Designing a minibinder for a plasmid stabilization system protein

The target is a plasmid stabilization system protein from the Terrabacteria group.

Target sequence: MNKPKYNLSFLPIFQEDLYEVTYYITNALKNPGAAHRLLDDIEFAISKRLEMPLSFPKYQSSKLRKQVYYRINVRNFSIFYVVIGNTMEVRRLLYAKKNIDELLK

Starting binder: QSIEELAAELARAASSGDPGSAREILRLFMELIRAVAASGPDNDEFFRQVQNAFQALKAYARRRRRRR

The two are predicted to dock like this:
């Protein structure tokens, strides 16, 4: 038996974040190659993190929060997730320079 | 593979609740996003199909209150 496996969940707002960025790059910027590569990088990053989602530095938030957030950096974006029980719940995809603490729950 | 087929597969995988399905859920989710993004400019029909596919994942239409 290998390590315990985690379930994976995506919040609706993460689905929206990802769709909006992908759609914008593909259609507004006319750069489907860049969108494709970003999606590949995001998928790989989430897949790797899913192996051991708690083995990485916690995101240090200035706000008091119910869950501990974790951060994955992919290109100019950050993916934020929490772990609840055995579920890695992916919550947001944010541009790395945004006011992150105001956008996270 | 069509958007409708991907959505049906994702709904089935997500409804199982099996941790062993996590990688398949990820793959299907990302393929669905790729397919919808490639469908061309702002298409409310395709967006509605994506929202329907995520029903088993409790996708929200709350942020979709766009007037167009």
């Amino acid at each position: 038996m290998n390590k315990p496996k985690y379930n994976l969940s995506f919040l609706p707002i993460f689905q929206e974040d990802l769709y909006e960025v992908t759609y914008y790059i593909t259609n507004a910027l006319k750069n489907p190659g860049a969108a494709h590569r970003l999606l590949d990088d995001i998928e790989f990053a989430i897949s790797k993190r899913l192996e051991m989602p708690l083995s990485f530095p916690k995101y240090q938030s200035s706000k008091l929060r119910k869950q501990v957030y974790y951060r994955i950096n992919v290109r100019n974006f950050s993916i934020f997730y929490v772990v609840i029980g055995n579920t890695m719940e992916v919550r947001r995809l944010l541009y790395a320079k945004k006011n992150i603490d105001e956008l996270l729950k | 593979q069509s958007i409708e087929e991907l959505a049906a597969e994702l709904a089935r995988a997500a409804s199982s609740g099996d941790p062993g399905s996590a990688r398949e859920i990820l793959r299907l989710f990302m393929e669905l996003i790729r397919a919808v993004a490639a469908s061309g400019p702002d298409n409310d029909e395709f967006f509605r199909q994506v929202q329907n596919a995520f029903q088993a994942l409790k996708a929200y239409a709350r942020r979709r209150r766009r007037r167009r």

All structures and binding outcomes here come from computation, and none has been measured.

Problem: Should the binder mutations A37V/R65E be considered a predicted gain in binding over the starting design?

Solution: Yes, A37V/R65E is predicted to gain binding and becomes the working design, the baseline for comparison. In binder helix 2, A37 touches target T22 and makes a backbone hydrogen bond to target N27, whereas the larger valine meets target Y19. The binder repositions, adding contacts with target Y6, N7 and L50. Binder position 65 makes no lasting contact either way, so valine seems the likelier contributor.

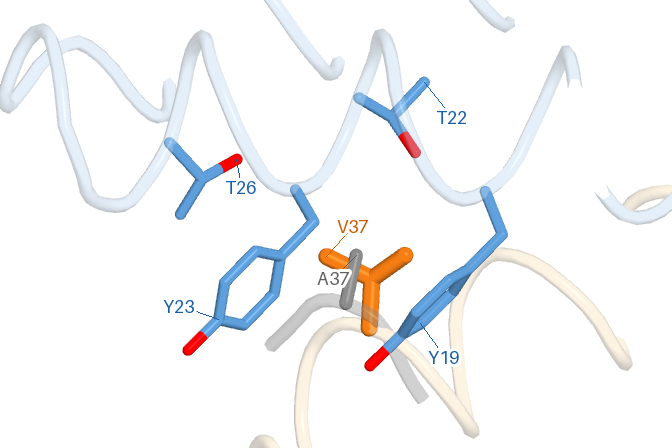
A37V beside target Y19, T22, Y23 and T26, with the old side chain gray, the new one orange and target residues blue. Throughout, dashed lines are the polar contacts of just the one model drawn; the description keeps to bonds found in a majority of the models.

Problem: Rate F47N/F54V for its predicted effect on binding.

Solution: F47N/F54V is most likely very harmful, and the model cannot place the binder reliably. Both mutations remove aromatic rings from binder helix 3, where F54 rests against target Q15 and F47 has no stable partner. The contacts do not reveal which matters more.

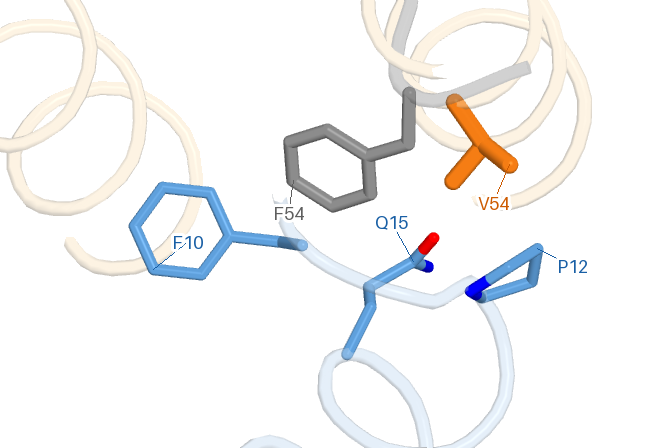
F54V near target F10, P12 and Q15, with the variant overlaid on the earlier pose.

Problem: Does D18N/L26F/P41K lose or gain predicted affinity relative to the working design?

Solution: D18N/L26F/P41K loses much predicted affinity, leaving its position uncertain. Binder L26 nestles among target L8, E43, I46 and S47, where a rigid ring may fit poorly. The loop mutations could also matter, since binder P41 touches target Y23 and binder D18 grazes target N7.

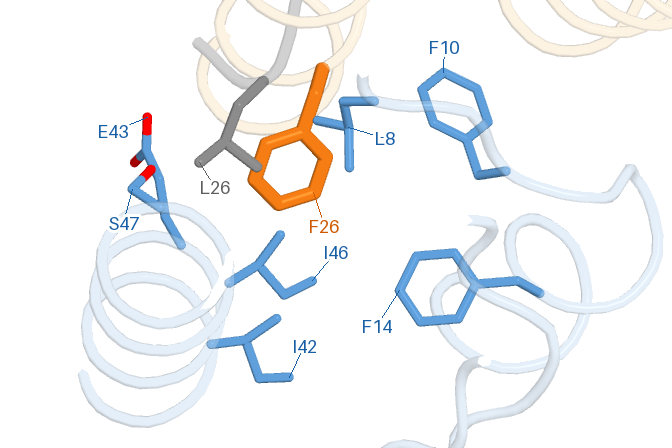
L26F among target L8, F10, F14, I42, E43, I46 and S47.

Problem: Should D18N/G20L/R27Y count as a predicted gain-of-binding variant?

Solution: No, D18N/G20L/R27Y is predicted to lose binding. Binder positions 18 and 20 give up faint contacts with target N7 and P4, and tyrosine at 27 only brushes target E43, as arginine does. The binder moves away from target K5, Y6 and N7, which may outweigh its new contacts with target Q15, E16 and Y19.

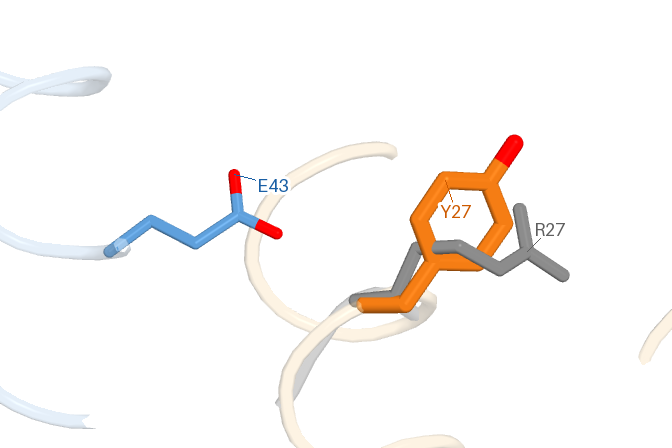
R27Y beside target E43.

Problem: How does P19V/F54S rate as a change to predicted binding?

Solution: P19V/F54S is harmful, most likely. Binder P19, at the start of helix 2, lies against target K5, Y6 and N7, and valine keeps none of these contacts. Serine at 54 hydrogen-bonds to target Q15 in place of the ring's packing, apparently too little compensation.

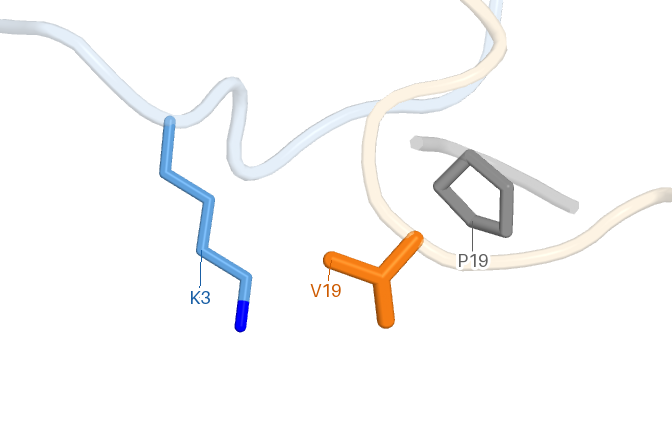
P19V near target K3, with the old binder overlaid on the new pose.

Problem: Is S21N/K58I expected to raise or lower affinity?

Solution: Neither: S21N/K58I leaves predicted affinity about level, and the working design stays. Binder position 21 remains out of contact, and isoleucine at 58 only skims target P12. Neither substitution adds much buried surface, which may explain the tie.

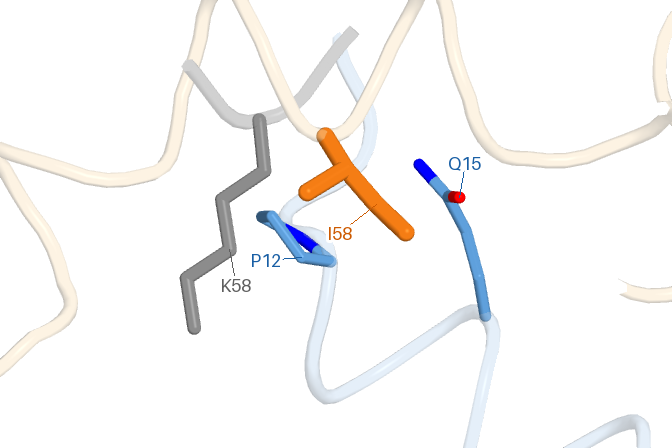
K58I near target P12 and Q15, with the old binder overlaid on the new pose.

Problem: Should L26I/F47Y be considered a predicted gain in binding?

Solution: No, L26I/F47Y brings a large predicted loss and no dependable placement. Isoleucine branches nearer the backbone than leucine, which could spoil the fit against target L8 and I46. The added hydroxyl at binder position 47 may share the blame.

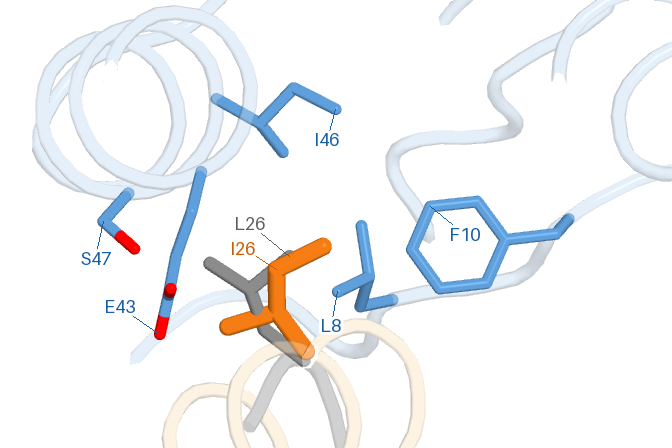
L26I among target L8, F10, E43, I46 and S47.

Problem: Rate A22Q/F47H for its predicted effect on binding.

Solution: A22Q/F47H is very harmful, most likely. Binder Q22 keeps alanine's contacts with target N7 and L50 and adds a hydrogen bond to the target L8 backbone, while binder H47 reaches target Y19. However, binder P19 leaves target K5 and Y6, and binder G17 loses its hydrogen bond to target N7. These exchanges hardly explain so large a drop.

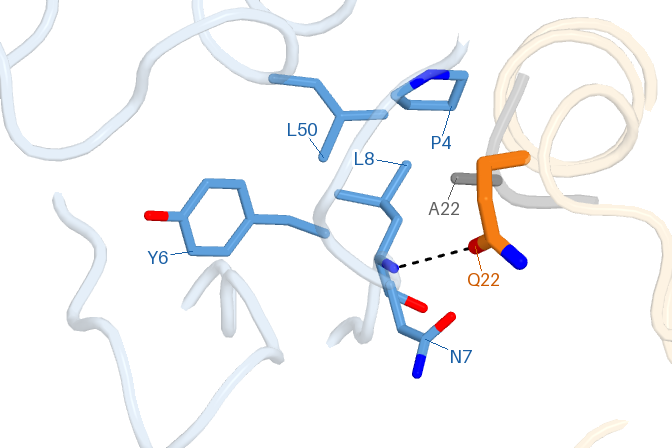
A22Q among target P4, Y6, N7, L8 and L50.

Problem: Does D18S/I25W/L26F lose or gain predicted affinity?

Solution: D18S/I25W/L26F loses a great deal of predicted affinity. Binder I25 only grazes target L8 and F10, whereas tryptophan lies against target F10 and Q15. Phenylalanine at 26 reaches target F10 but gives up L8 and S47, and serine at 18 finds no partner. Two adjacent bulky rings may force the accompanying move away from target K5, Y6 and N7.

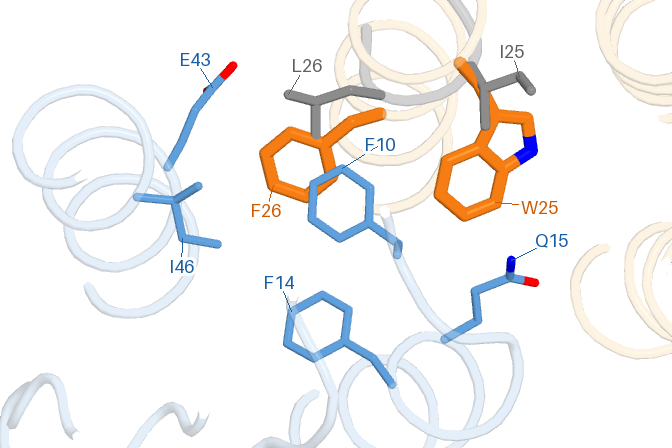
L26F and I25W beside target F10, F14, Q15, E43 and I46, with the old binder overlaid on the new pose.

Problem: Should R27P/V36I/F47Y count as a predicted gain-of-binding variant?

Solution: No, R27P/V36I/F47Y is predicted to bind far worse, with no trustworthy arrangement. Proline lacks a backbone NH and could kink binder helix 2 right beside L26. Enlarging binder V36, which touches target Y19, or altering F47 could also contribute.

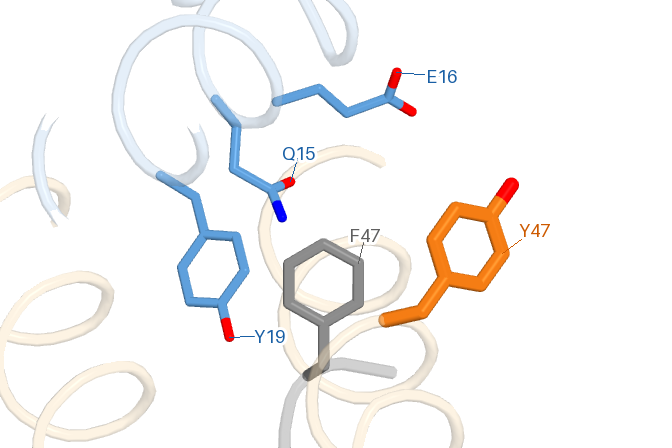
F47Y near target Q15, E16 and Y19, with the variant overlaid on the earlier pose.

Problem: How does F29A/F54Y rate as a change to predicted binding?

Solution: F29A/F54Y is most likely very harmful, and its docking is unresolved. Binder F29 fills a largely hydrophobic patch formed by target F10, F14, Q15 and L18, where alanine would leave a gap. That is the plausible cause, although tyrosine at 54, beside target Q15, is not tested alone.

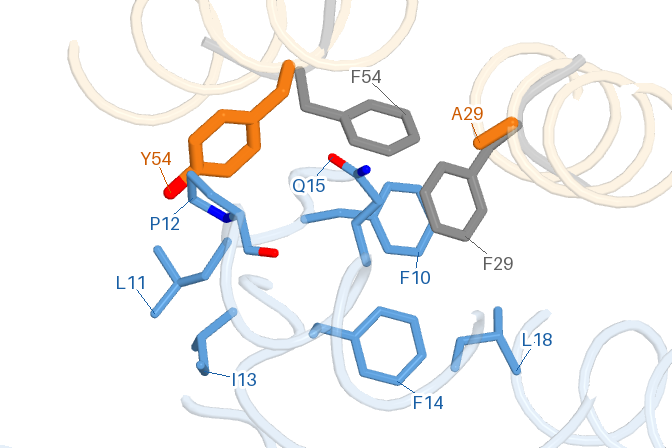
F54Y and F29A near target F10, L11, P12, I13, F14, Q15 and L18, with the variant overlaid on the earlier pose.

Problem: Is S21N/Q51K expected to raise or lower affinity?

Solution: Neither: S21N/Q51K is predicted to bind about equally and is not kept. Binder position 21 again has no partner, and lysine at 51 makes only a glancing contact with target Q15. Both appear peripheral in this arrangement.

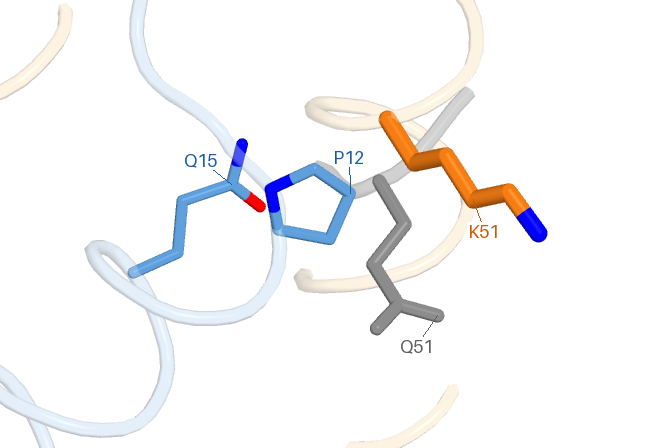
Q51K near target P12 and Q15, with the old binder overlaid on the new pose.

Problem: Should I33L/Q51K/F54V be considered a predicted gain in binding?

Solution: Yes, I33L/Q51K/F54V gains predicted binding and becomes the working design. Binder I33 touches only target L18, while leucine also reaches T22 and L39, spanning two target helices. Binder K51 lies against target Y19, and V54 against target Q15 and E16. The binder resettles, releasing target K5, Y6 and N7, so those contacts are evidently dispensable, and binder F47 now meets target Y19, T22, Y23 and T26. Q51K and F54V have appeared before without a gain, which hints at leucine or the combination.

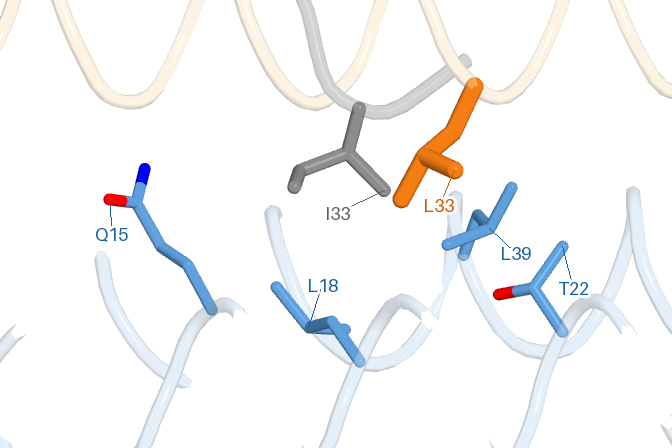
I33L among target Q15, L18, T22 and L39.

Problem: Rate M30L/A38S for its predicted effect on binding.

Solution: M30L/A38S is beneficial, most likely, and becomes the working design. Leucine at binder position 30 keeps methionine's contacts with target L18 and E43 but drops L39 and I42, while serine at 38 newly grazes target H36. The contacts do not explain the gain, though leucine's lower flexibility might help.

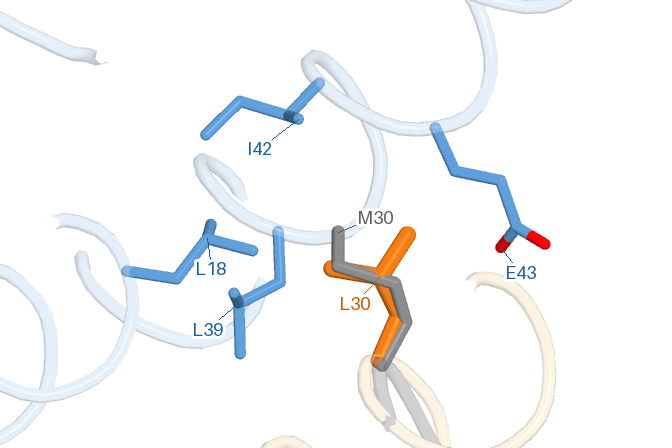
M30L among target L18, L39, I42 and E43.

Problem: Does L26W/F47I lose or gain predicted affinity?

Solution: L26W/F47I loses predicted affinity. Tryptophan extends binder position 26 beyond target F10 and I46 to F14, L18 and I42, but binder A22 and I25 lose touch with target F10. Isoleucine at 47 retains only target Y23 from the ring's broad footprint. Added bulk at one site apparently fails to repay the packing lost elsewhere.

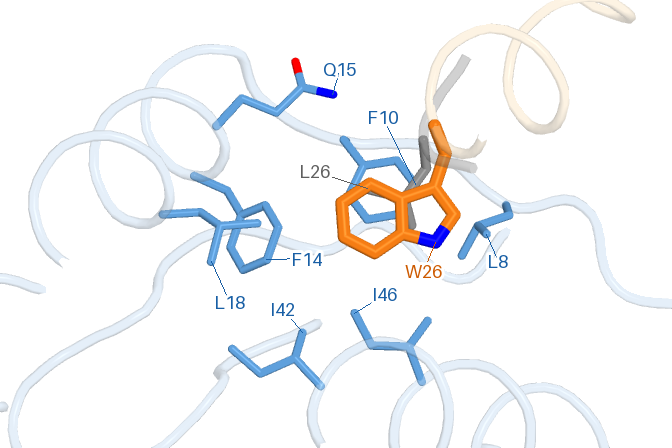
L26W among target L8, F10, F14, Q15, L18, I42 and I46.

Problem: Should R34K/F47E count as a predicted gain-of-binding variant?

Solution: No, R34K/F47E is predicted to lose binding. Lysine at binder position 34 preserves arginine's salt bridges to target D40 and E43. Glutamate at 47 merely skims target Y19 and Y23, making the lost aromatic packing the likelier cause. Binder N43 also loses its hydrogen bond to target N27, and binder E31 approaches the like-charged target E43.

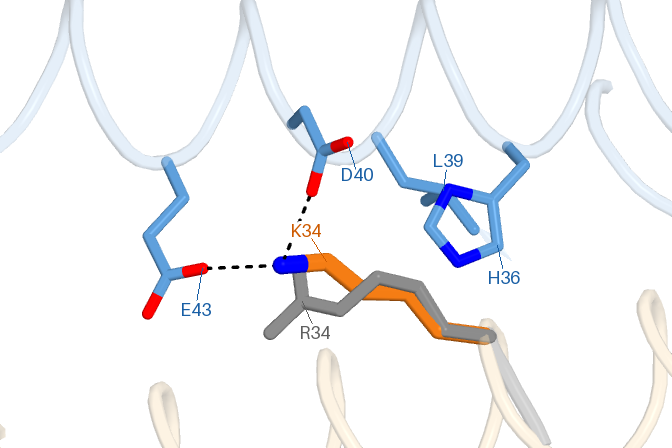
R34K beside target H36, L39, D40 and E43.

Problem: How does R34L/V37M rate as a change to predicted binding?

Solution: R34L/V37M is most likely very harmful, and the model settles on no reliable complex. Leucine cannot form the salt bridges that binder R34 makes with target D40 and E43. The longer methionine may also crowd the spot where binder V37 now meets target P32, A35 and H36.

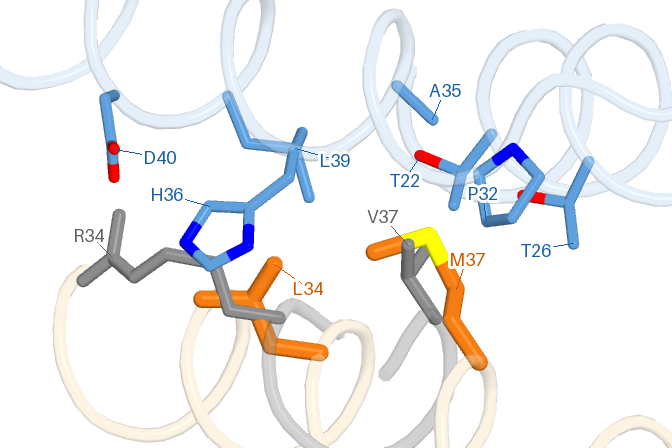
V37M and R34L near target T22, T26, P32, A35, H36, L39 and D40.

Problem: Is R34F/K58T expected to raise or lower affinity?

Solution: R34F/K58T lowers predicted affinity sharply. Phenylalanine at 34 touches target P32, H36 and L39 but cannot pair with D40 or E43. Threonine at 58 trades lysine's contact with target P12 and salt bridge to E16 for a hydrogen bond to the target F10 backbone, and the binder moves. Losing charge pairing at both sites probably explains the drop.

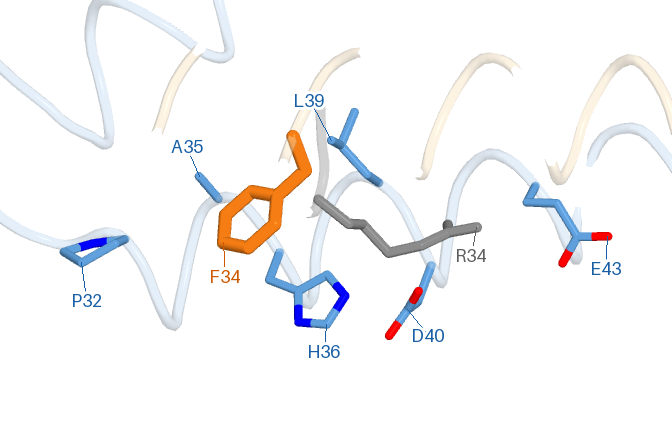
R34F beside target P32, A35, H36, L39, D40 and E43.

The best design overall carries M30L/I33L/A37V/A38S/Q51K/F54V/R65E. It has a confidently modelled interface and is predicted to bind far better than the start.

Final binder: QSIEELAAELARAASSGDPGSAREILRLFLELLRAVVSSGPDNDEFFRQVKNAVQALKAYARRRERRR

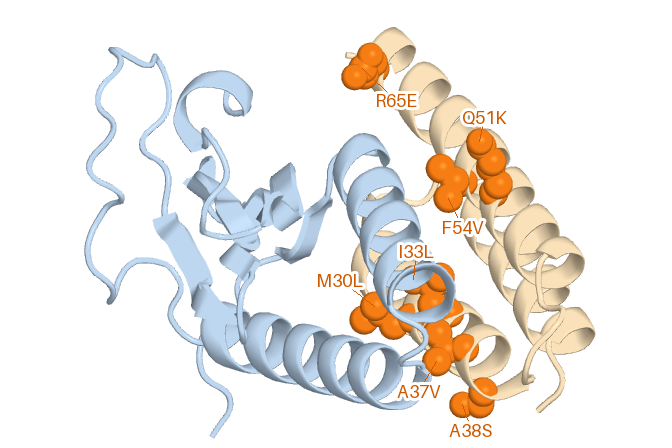
The final complex, with the target pale blue, the binder pale orange and the side chains that differ from the start as orange spheres.

The predictions favor a hydrophobic stripe along binder helix 2: L26 against target F10 and I46, aromatic F29 against target Q15 and L18, L30 and L33 around target L18, and compact V37 against target P32, A35 and H36. Beside it, they favor a positive charge at binder position 34, preferably arginine, facing target D40 and E43. On binder helix 3, they favor F47 against target Y19, T22, Y23 and T26, supported by K51 at target Y19 and by V54 and positively charged K58 at target E16.

Because the mutations come in groups, individual preferences remain inferences. Still, the predictions argue against replacing binder L26 or F47, even with similar residues, and against shrinking F29, removing the charge at 34 or putting proline in the middle of helix 2. They favor a close fit over added bulk or extra contacts alone.